The target was a bacterial TusA-related sulfurtransferase: MAVKFEQTGDGAYSLDVRGYSCPHPQMYTKKALEKMAAGDVLTLQFDNPSSGESILAMCESSGNELIDRADGSDGSTWKIQKA

The starting binder was an antibody Fv: VH: EVQLVESGGGLIQPGGSLRLSCAASGLTEEPYDMSWVRQAPGKGLEWVSVILDDDFIGYADSVKGRFTISRDNSKNTLYLQMNSLRAEDTAVYYCARIFGYFNSWGQGTLVTVSS VL: DIQMTQSPSSLSASVGDRVTITCQASQDIYKALNWYQQKPGKAPKLLIYDATSLQTGVPSRFSGSGSGTDFTFTISSLQPEDIATYYCQQAFDLTLTFGQGTRLEIK

The predicted pose of the binder on its target:
């Protein structure tokens, strides 16, 4: 079973990479954003803390913006807007 | 439980080609990350290649252009096509899942590149 | 590429000793660092992932610490079955670079 990247609405996408450690979440997040148009929003779910740091660094270097984050004991849900 | 069994190793002359196979069982989850890691006799571990999906394949610089990773999902088999072999490619080659929390290794297959 | 430098290259210790191995990354890899044990003639086995997390079934005498560029692997009380070579491995990007390894022997 592959990671789940889906369109959830007009200009809205989701990606679920929970259960995977680095570098999976970062790499699949990058691939998802490459398939999206400027201004589109990705809702990203992951549960590996080190992945959060690498995804944040990727966003800073690529110009994609972290516009919301919810971090909990069971994982994180972030929203990233495509630049 | 994931089980990985490598095959296809042997003795080959420099410049030759060899294809390694890795038969996997117990793989039902994703992503399907499969890697080749090699270990020259008496030396450390060296990552060689990875396949996550058809669009995302990585190679170590030392093998780019000479080695090709592929898989056949219908047979749960990973392949490593090794061309233009050199003496420095001599190693035990392990098939492994080394991404994520599912860490599994085969027992390895020996490739010897020698005149 | 991210280079991983391990120290020492080998060491000898007595049963019951505290053993420490270090690993340094050439760039910030946050906590994306794994530790493996390889016993003679065997495939490597994952002990520690994400710098500090113990893999299921691994004895609690093994531990890891650190973040950023400097990481430490510790065996709190060395046992005879811990003779092996230990490797760190960065998991920050797909190149998955290993350290050179540390061969651990019992006196």

The site centred on a target loop (Ser21 to Pro23) and the following helix (His24, Met27, Tyr28, Lys31), with Glu53 and Ser54 on another helix. Binder residues carry H: or L: for the heavy or light chain, each numbered sequentially, and target residues have no prefix. Every structure and effect on binding here was computed, not measured.

## Design 1

The variant with tyrosines in place of H:Pro31 and H:Asp55, modelled with the target, seemed about as good a binder as the starting template. H:Tyr31 gave up proline's contacts with Val3 and Tyr20, and both new rings only grazed the target. H:Tyr101 also lost its hydrogen bond to Asn48. Neither change was kept.

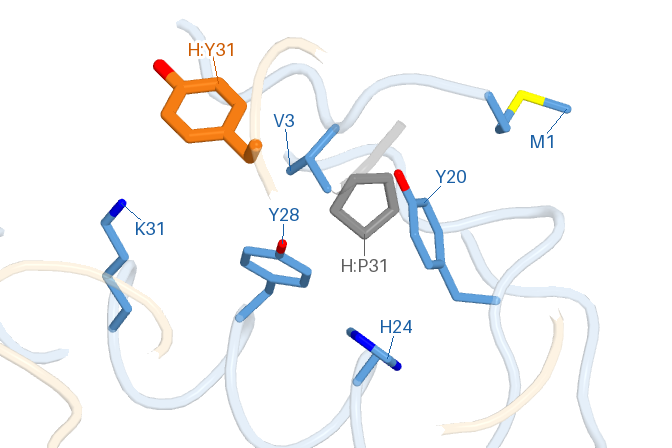
Tyrosine (new, orange) in place of H:Pro31 (old, gray), with target residues including Val3, Tyr20 and Tyr28 in blue. The close-ups each come from a single predicted structure, whose polar contacts are dashed; the text goes by what most predictions agree on, which may be fewer bonds.

## Design 2

Compared with the template, the binder carrying leucines in place of H:Asp53 and H:Phe99 and serine in place of H:Phe56 showed essentially unchanged predicted affinity. Lys31 lost its salt bridge to H:Asp53 but gained one to H:Asp54 and a hydrogen bond to H:Ser56, which may have compensated. H:Leu99 still lay against Pro23 and His24. The template stayed.

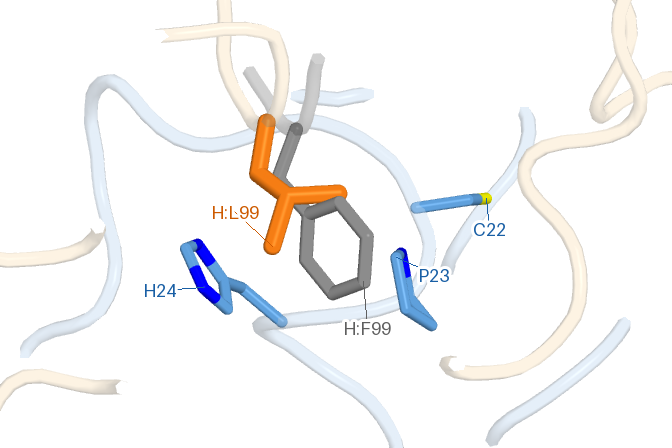
Leucine in place of H:Phe99, with Cys22, Pro23 and His24.

## Design 3

Glycine in place of H:Asp33, with threonine in place of L:Ala32, was expected to weaken the complex. The original residues rested against His24 and Cys22, respectively. No reliable pose emerged to explain the loss, and both changes were dropped.

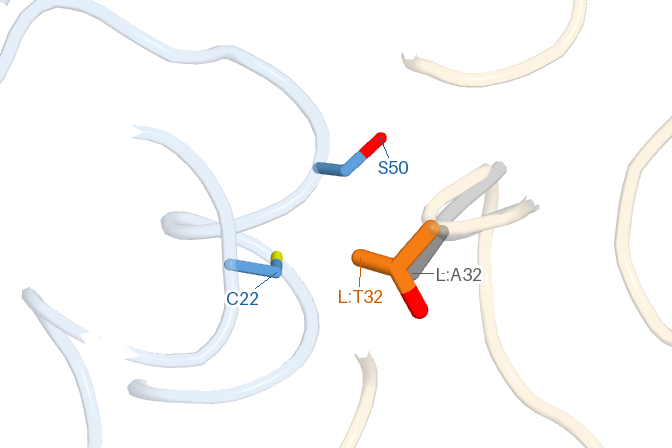
Threonine in place of L:Ala32, overlaid on the earlier pose with Cys22 and Ser50.

## Design 4

In a word, the prediction for glutamate in place of H:Pro31 was "better". Where proline had touched Val3 and Tyr20, glutamate formed a salt bridge with the positively charged Lys31. That pairing apparently outweighed contacts lost by H:Gly100 and H:Tyr101 along the target loop. This became the template.

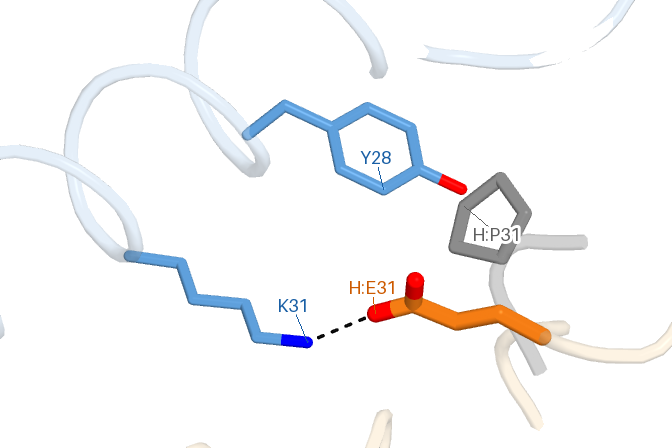
Glutamate in place of H:Pro31, with Tyr28, Lys31 and the old binder overlaid on the new pose.

## Design 5

With valine in place of H:Phe56 and leucine in place of H:Phe102, predicted affinity stood below the template's. H:Phe56 had covered Met27 and Lys31, and H:Phe102 had met Tyr20 and His24. Smaller side chains may have buried less surface, though the new pose was uncertain.

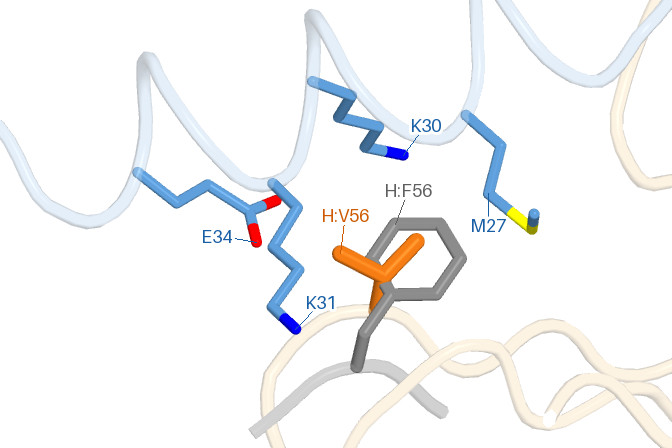
Valine in place of H:Phe56, overlaid on the earlier pose with Met27 and Lys31.

## Design 6

With lysine in place of H:Asp53, valine in place of H:Gly100 and tyrosine in place of L:Phe92, the binder was predicted to underperform the template. H:Lys53 reached Val3 and Tyr28 but forfeited the Lys31 salt bridge. H:Val100 met Tyr20, while L:Tyr92 traded contact with Glu53, Ser54 and Ala57 for a backbone hydrogen bond to Gln26. Either loss could have mattered.

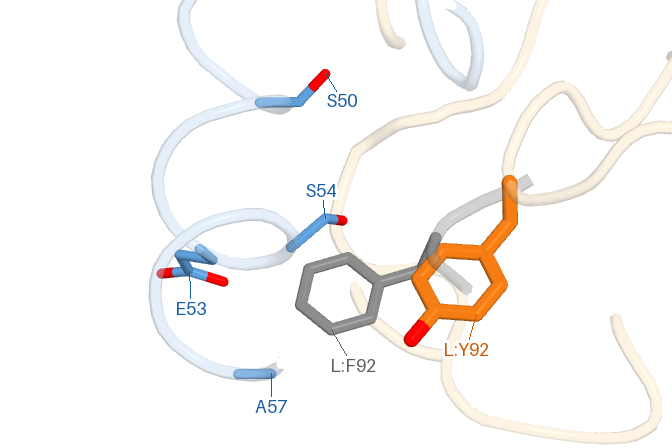
Tyrosine in place of L:Phe92, with Glu53, Ser54 and Ala57.

## Design 7

The variant with aspartate in place of H:Leu52 and lysine in place of H:Phe99 seemed, when modelled, a far weaker binder. The old side chains had together covered Pro23, His24, Met27 and Tyr28. Charges probably suited this largely nonpolar patch poorly, but there was no dependable structure to check.

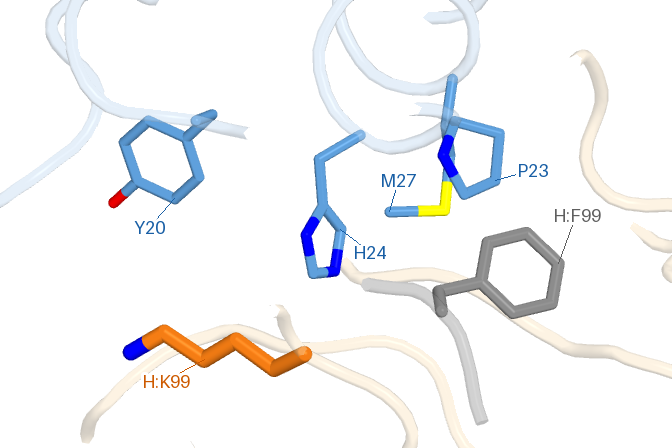
Lysine in place of H:Phe99, overlaid on the earlier pose with Pro23, His24 and Met27.

## Design 8

Against the template, the binder carrying lysine in place of H:Glu31, glutamate in place of H:Asp55 and leucine in place of L:Phe92 showed a large loss of predicted affinity. Its pose was unresolved. Reversing a charge paired with Lys31 plausibly hurt, as might removing the ring beside Glu53 and Ser54. H:Asp55 had only brushed Lys35.

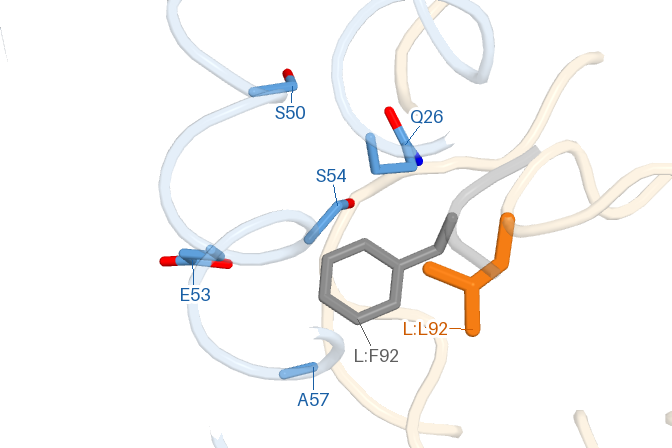
Leucine in place of L:Phe92, with Gln26, Glu53 and Ser54.

## Design 9

Tyrosine in place of H:Leu52, with arginine in place of H:Asp53, was expected to weaken the complex greatly. The binder could not be placed reliably. Tyrosine may have crowded leucine's spot against Met27 and Tyr28, and arginine may have repelled Lys31, the aspartate's former partner.

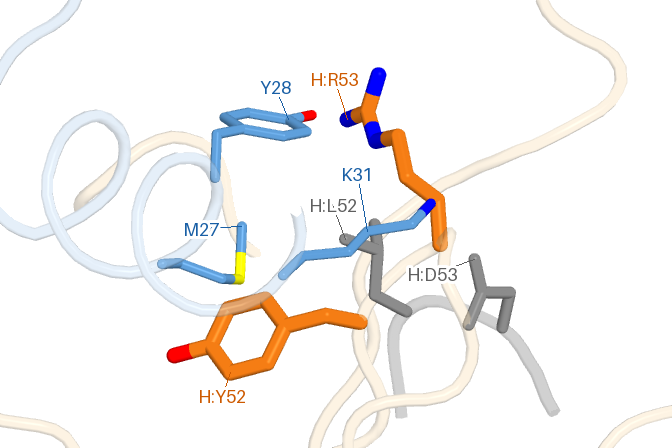
Tyrosine in place of H:Leu52 and arginine in place of H:Asp53, overlaid on the earlier pose with Met27, Tyr28 and Lys31.

## Design 10

For isoleucines in place of H:Phe99 and L:Leu94 and valine in place of L:Tyr49, the computed verdict was "worse". H:Ile99 left Pro23, His24 and Met27 for Tyr20 and Ser21. L:Ile94 kept Met27 but lost Pro23 and Gln26, and the framework's L:Val49 scarcely reached Ser21, which tyrosine had covered. Thinner coverage around Pro23 may have contributed.

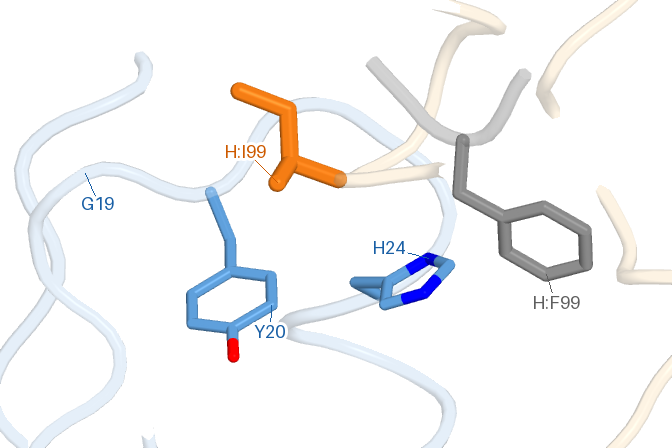
Isoleucine in place of H:Phe99, with Tyr20, His24 and the old binder overlaid on the new pose.

## Design 11

With asparagine in place of H:Asp33 and tyrosine in place of L:Phe92, predicted affinity stood far below the template's. The aspartate had hydrogen-bonded to His24, and the phenylalanine had lain along Glu53, Ser54 and Ala57. Without a trustworthy pose, the cost of such conservative changes went unexplained.

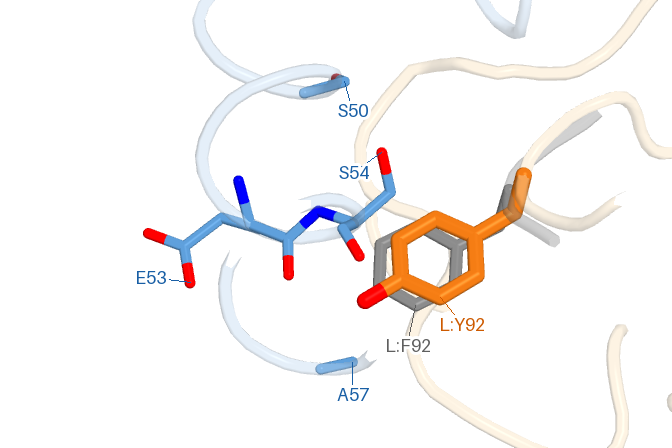
Tyrosine in place of L:Phe92, overlaid on the earlier pose with Glu53, Ser54 and Ala57.

## Design 12

With glycine in place of H:Phe99 and proline in place of H:Tyr101, the binder was predicted to outbind the template. Glycine surrendered the ring's contacts with Pro23, His24 and Met27, while proline, like tyrosine, only skimmed the target. However, the backbones of H:Ile98 and H:Gly100 gained hydrogen bonds to His24 and Ser21, respectively. Flexible glycine and rigid proline perhaps reshaped the binder's loop. Both joined the template.

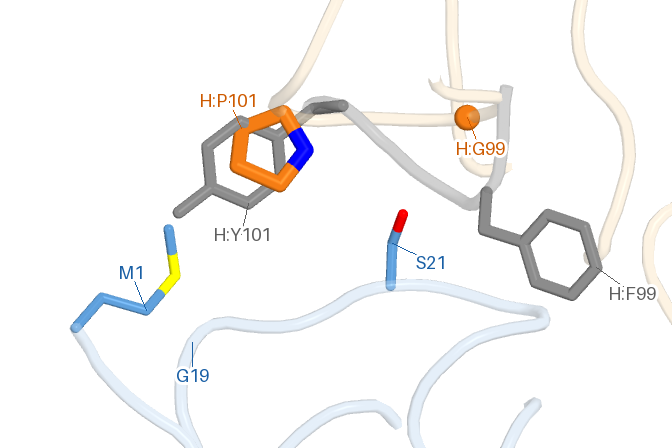
Glycine in place of H:Phe99 and proline in place of H:Tyr101, with Gly19, Ser21 and the old binder overlaid on the new pose.

## Design 13

The variant with isoleucine in place of H:Phe56, leucine in place of L:Phe92 and aspartate in place of L:Leu94 seemed a far weaker binder in the model. H:Ile56 lost Met27 and Lys30, and L:Leu92 held only Ser54. L:Asp94 gained a salt bridge to Lys30, but the pose shifted and the bridges to Lys31 broke, probably a poor exchange.

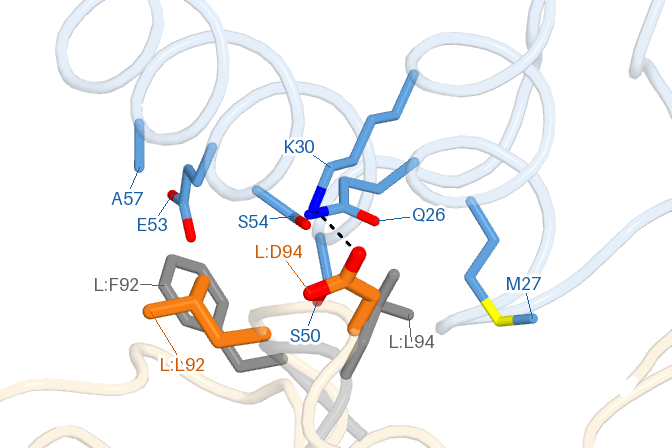
Leucine in place of L:Phe92 and aspartate in place of L:Leu94, with Met27, Lys30 and Ser54.

## Design 14

Relative to the template, the binder carrying phenylalanines in place of H:Leu52 and H:Ile98 lost predicted affinity. H:Phe98 kept the backbone bond to His24 and settled against Pro23 and His24. H:Phe52, though, exchanged Lys31 for His24, and H:Glu31 lost its salt bridge. The looser hold on Lys31 may have outweighed the gains.

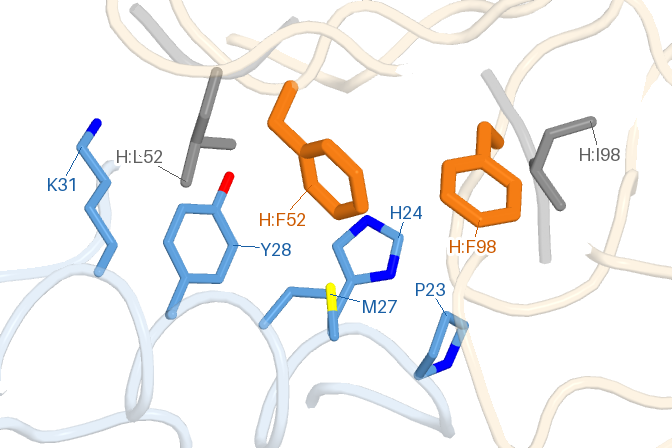
Phenylalanines in place of H:Leu52 and H:Ile98, with Pro23, His24 and Lys31.

## Design 15

Phenylalanine in place of H:Leu52, with isoleucine in place of H:Phe56, was expected to weaken the complex sharply. Both positions kept Met27 but let go of Lys31, and H:Phe52 also swapped Tyr28 for His24. The pair remained hydrophobic, suggesting that shape mattered too.

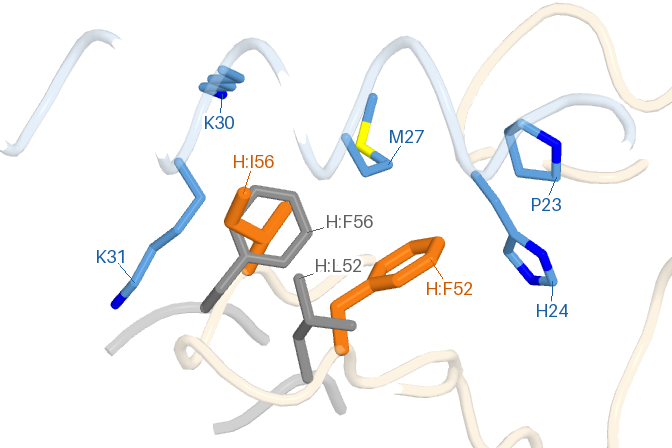
Phenylalanine in place of H:Leu52 and isoleucine in place of H:Phe56, with Met27, Lys31 and the old binder overlaid on the new pose.

## Design 16

For leucine in place of L:Phe92 alone, the prediction came down to "far worse". Contact with Glu53, Ser54 and Ala57 gave way to a backbone hydrogen bond to Gln26. A broad, flat ring apparently covered this helix in a way that branched leucine could not.

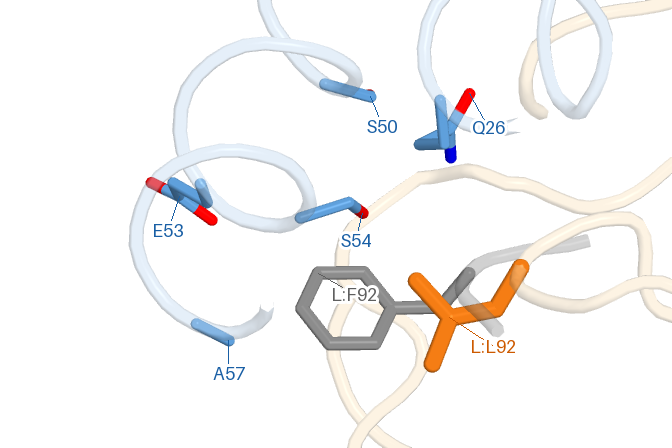
Leucine in place of L:Phe92, with Gln26, Glu53, Ser54 and Ala57.

## Design 17

With glycine in place of H:Leu52, leucine in place of H:Pro101 and valine in place of L:Tyr30, predicted affinity fell far below the template's. Glycine abandoned Met27, Tyr28 and Lys31, and H:Glu31 lost its salt bridge, both plausible costs. H:Leu101 stayed peripheral, while L:Val30 retained Glu53 and added Ser50.

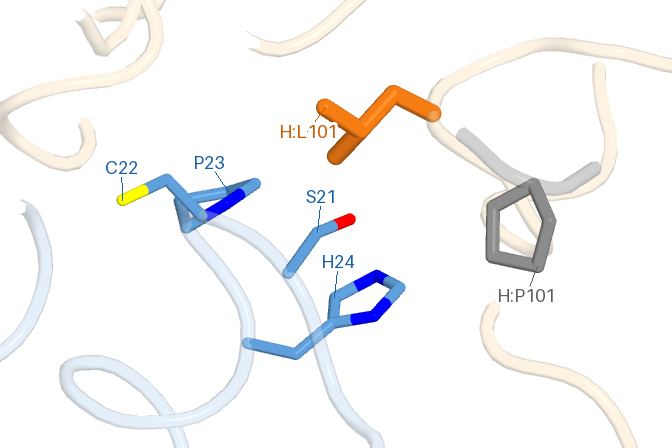
Leucine in place of H:Pro101, with Ser21 to His24 and the old binder overlaid on the new pose.

## Design 18

With aspartate in place of H:Glu31, tyrosine in place of H:Val50 and phenylalanine in place of H:Ile98, the binder was predicted to outbind the template by a wide margin. H:Phe98 kept the backbone bond to His24 and spread across Pro23, His24 and Met27. H:Tyr50 touched Met27, as valine had, and H:Gly100 switched its backbone bond from Ser21 to His24. The shorter H:Asp31 lost the Lys31 bridge. Aromatic coverage may have more than compensated, though no change was tested alone. All three were kept.

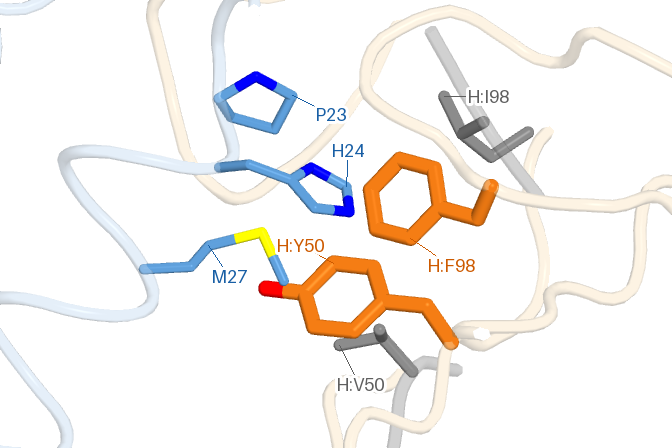
Tyrosine in place of H:Val50 and phenylalanine in place of H:Ile98, with Pro23, His24 and Met27.

## The resulting binder

Design 18 was the best overall, with predicted binding far stronger than at the start: VH: EVQLVESGGGLIQPGGSLRLSCAASGLTEEDYDMSWVRQAPGKGLEWVSYILDDDFIGYADSVKGRFTISRDNSKNTLYLQMNSLRAEDTAVYYCARFGGPFNSWGQGTLVTVSS VL: DIQMTQSPSSLSASVGDRVTITCQASQDIYKALNWYQQKPGKAPKLLIYDATSLQTGVPSRFSGSGSGTDFTFTISSLQPEDIATYYCQQAFDLTLTFGQGTRLEIK

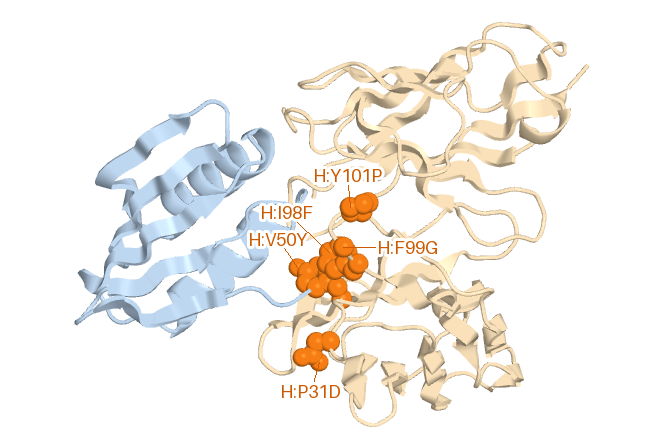
The final complex, with the target pale blue, the binder pale orange and side chains differing from the start as orange spheres.

This binder carried H:Asp31, H:Tyr50, H:Phe98, H:Gly99 and H:Pro101, with its light chain unchanged.

The predictions favored hydrophobic and aromatic cover over Pro23, His24, Met27 and Tyr28, supplied by H:Tyr50, H:Leu52, H:Phe56 and H:Phe98. Around that core, they favored an acid such as H:Asp53 facing Lys31, hydrogen bonds to His24 from H:Asp33 and the backbones of H:Phe98 and H:Gly100, and the ring of L:Phe92 against Glu53 and Ser54.

The clearest thing to avoid was leucine in place of L:Phe92. On the less direct evidence of combined changes, the predictions also disfavored tyrosine there, positive charges facing Lys31, charges on the nonpolar patch, valine or isoleucine in place of H:Phe56, and replacing H:Leu52 or H:Asp33.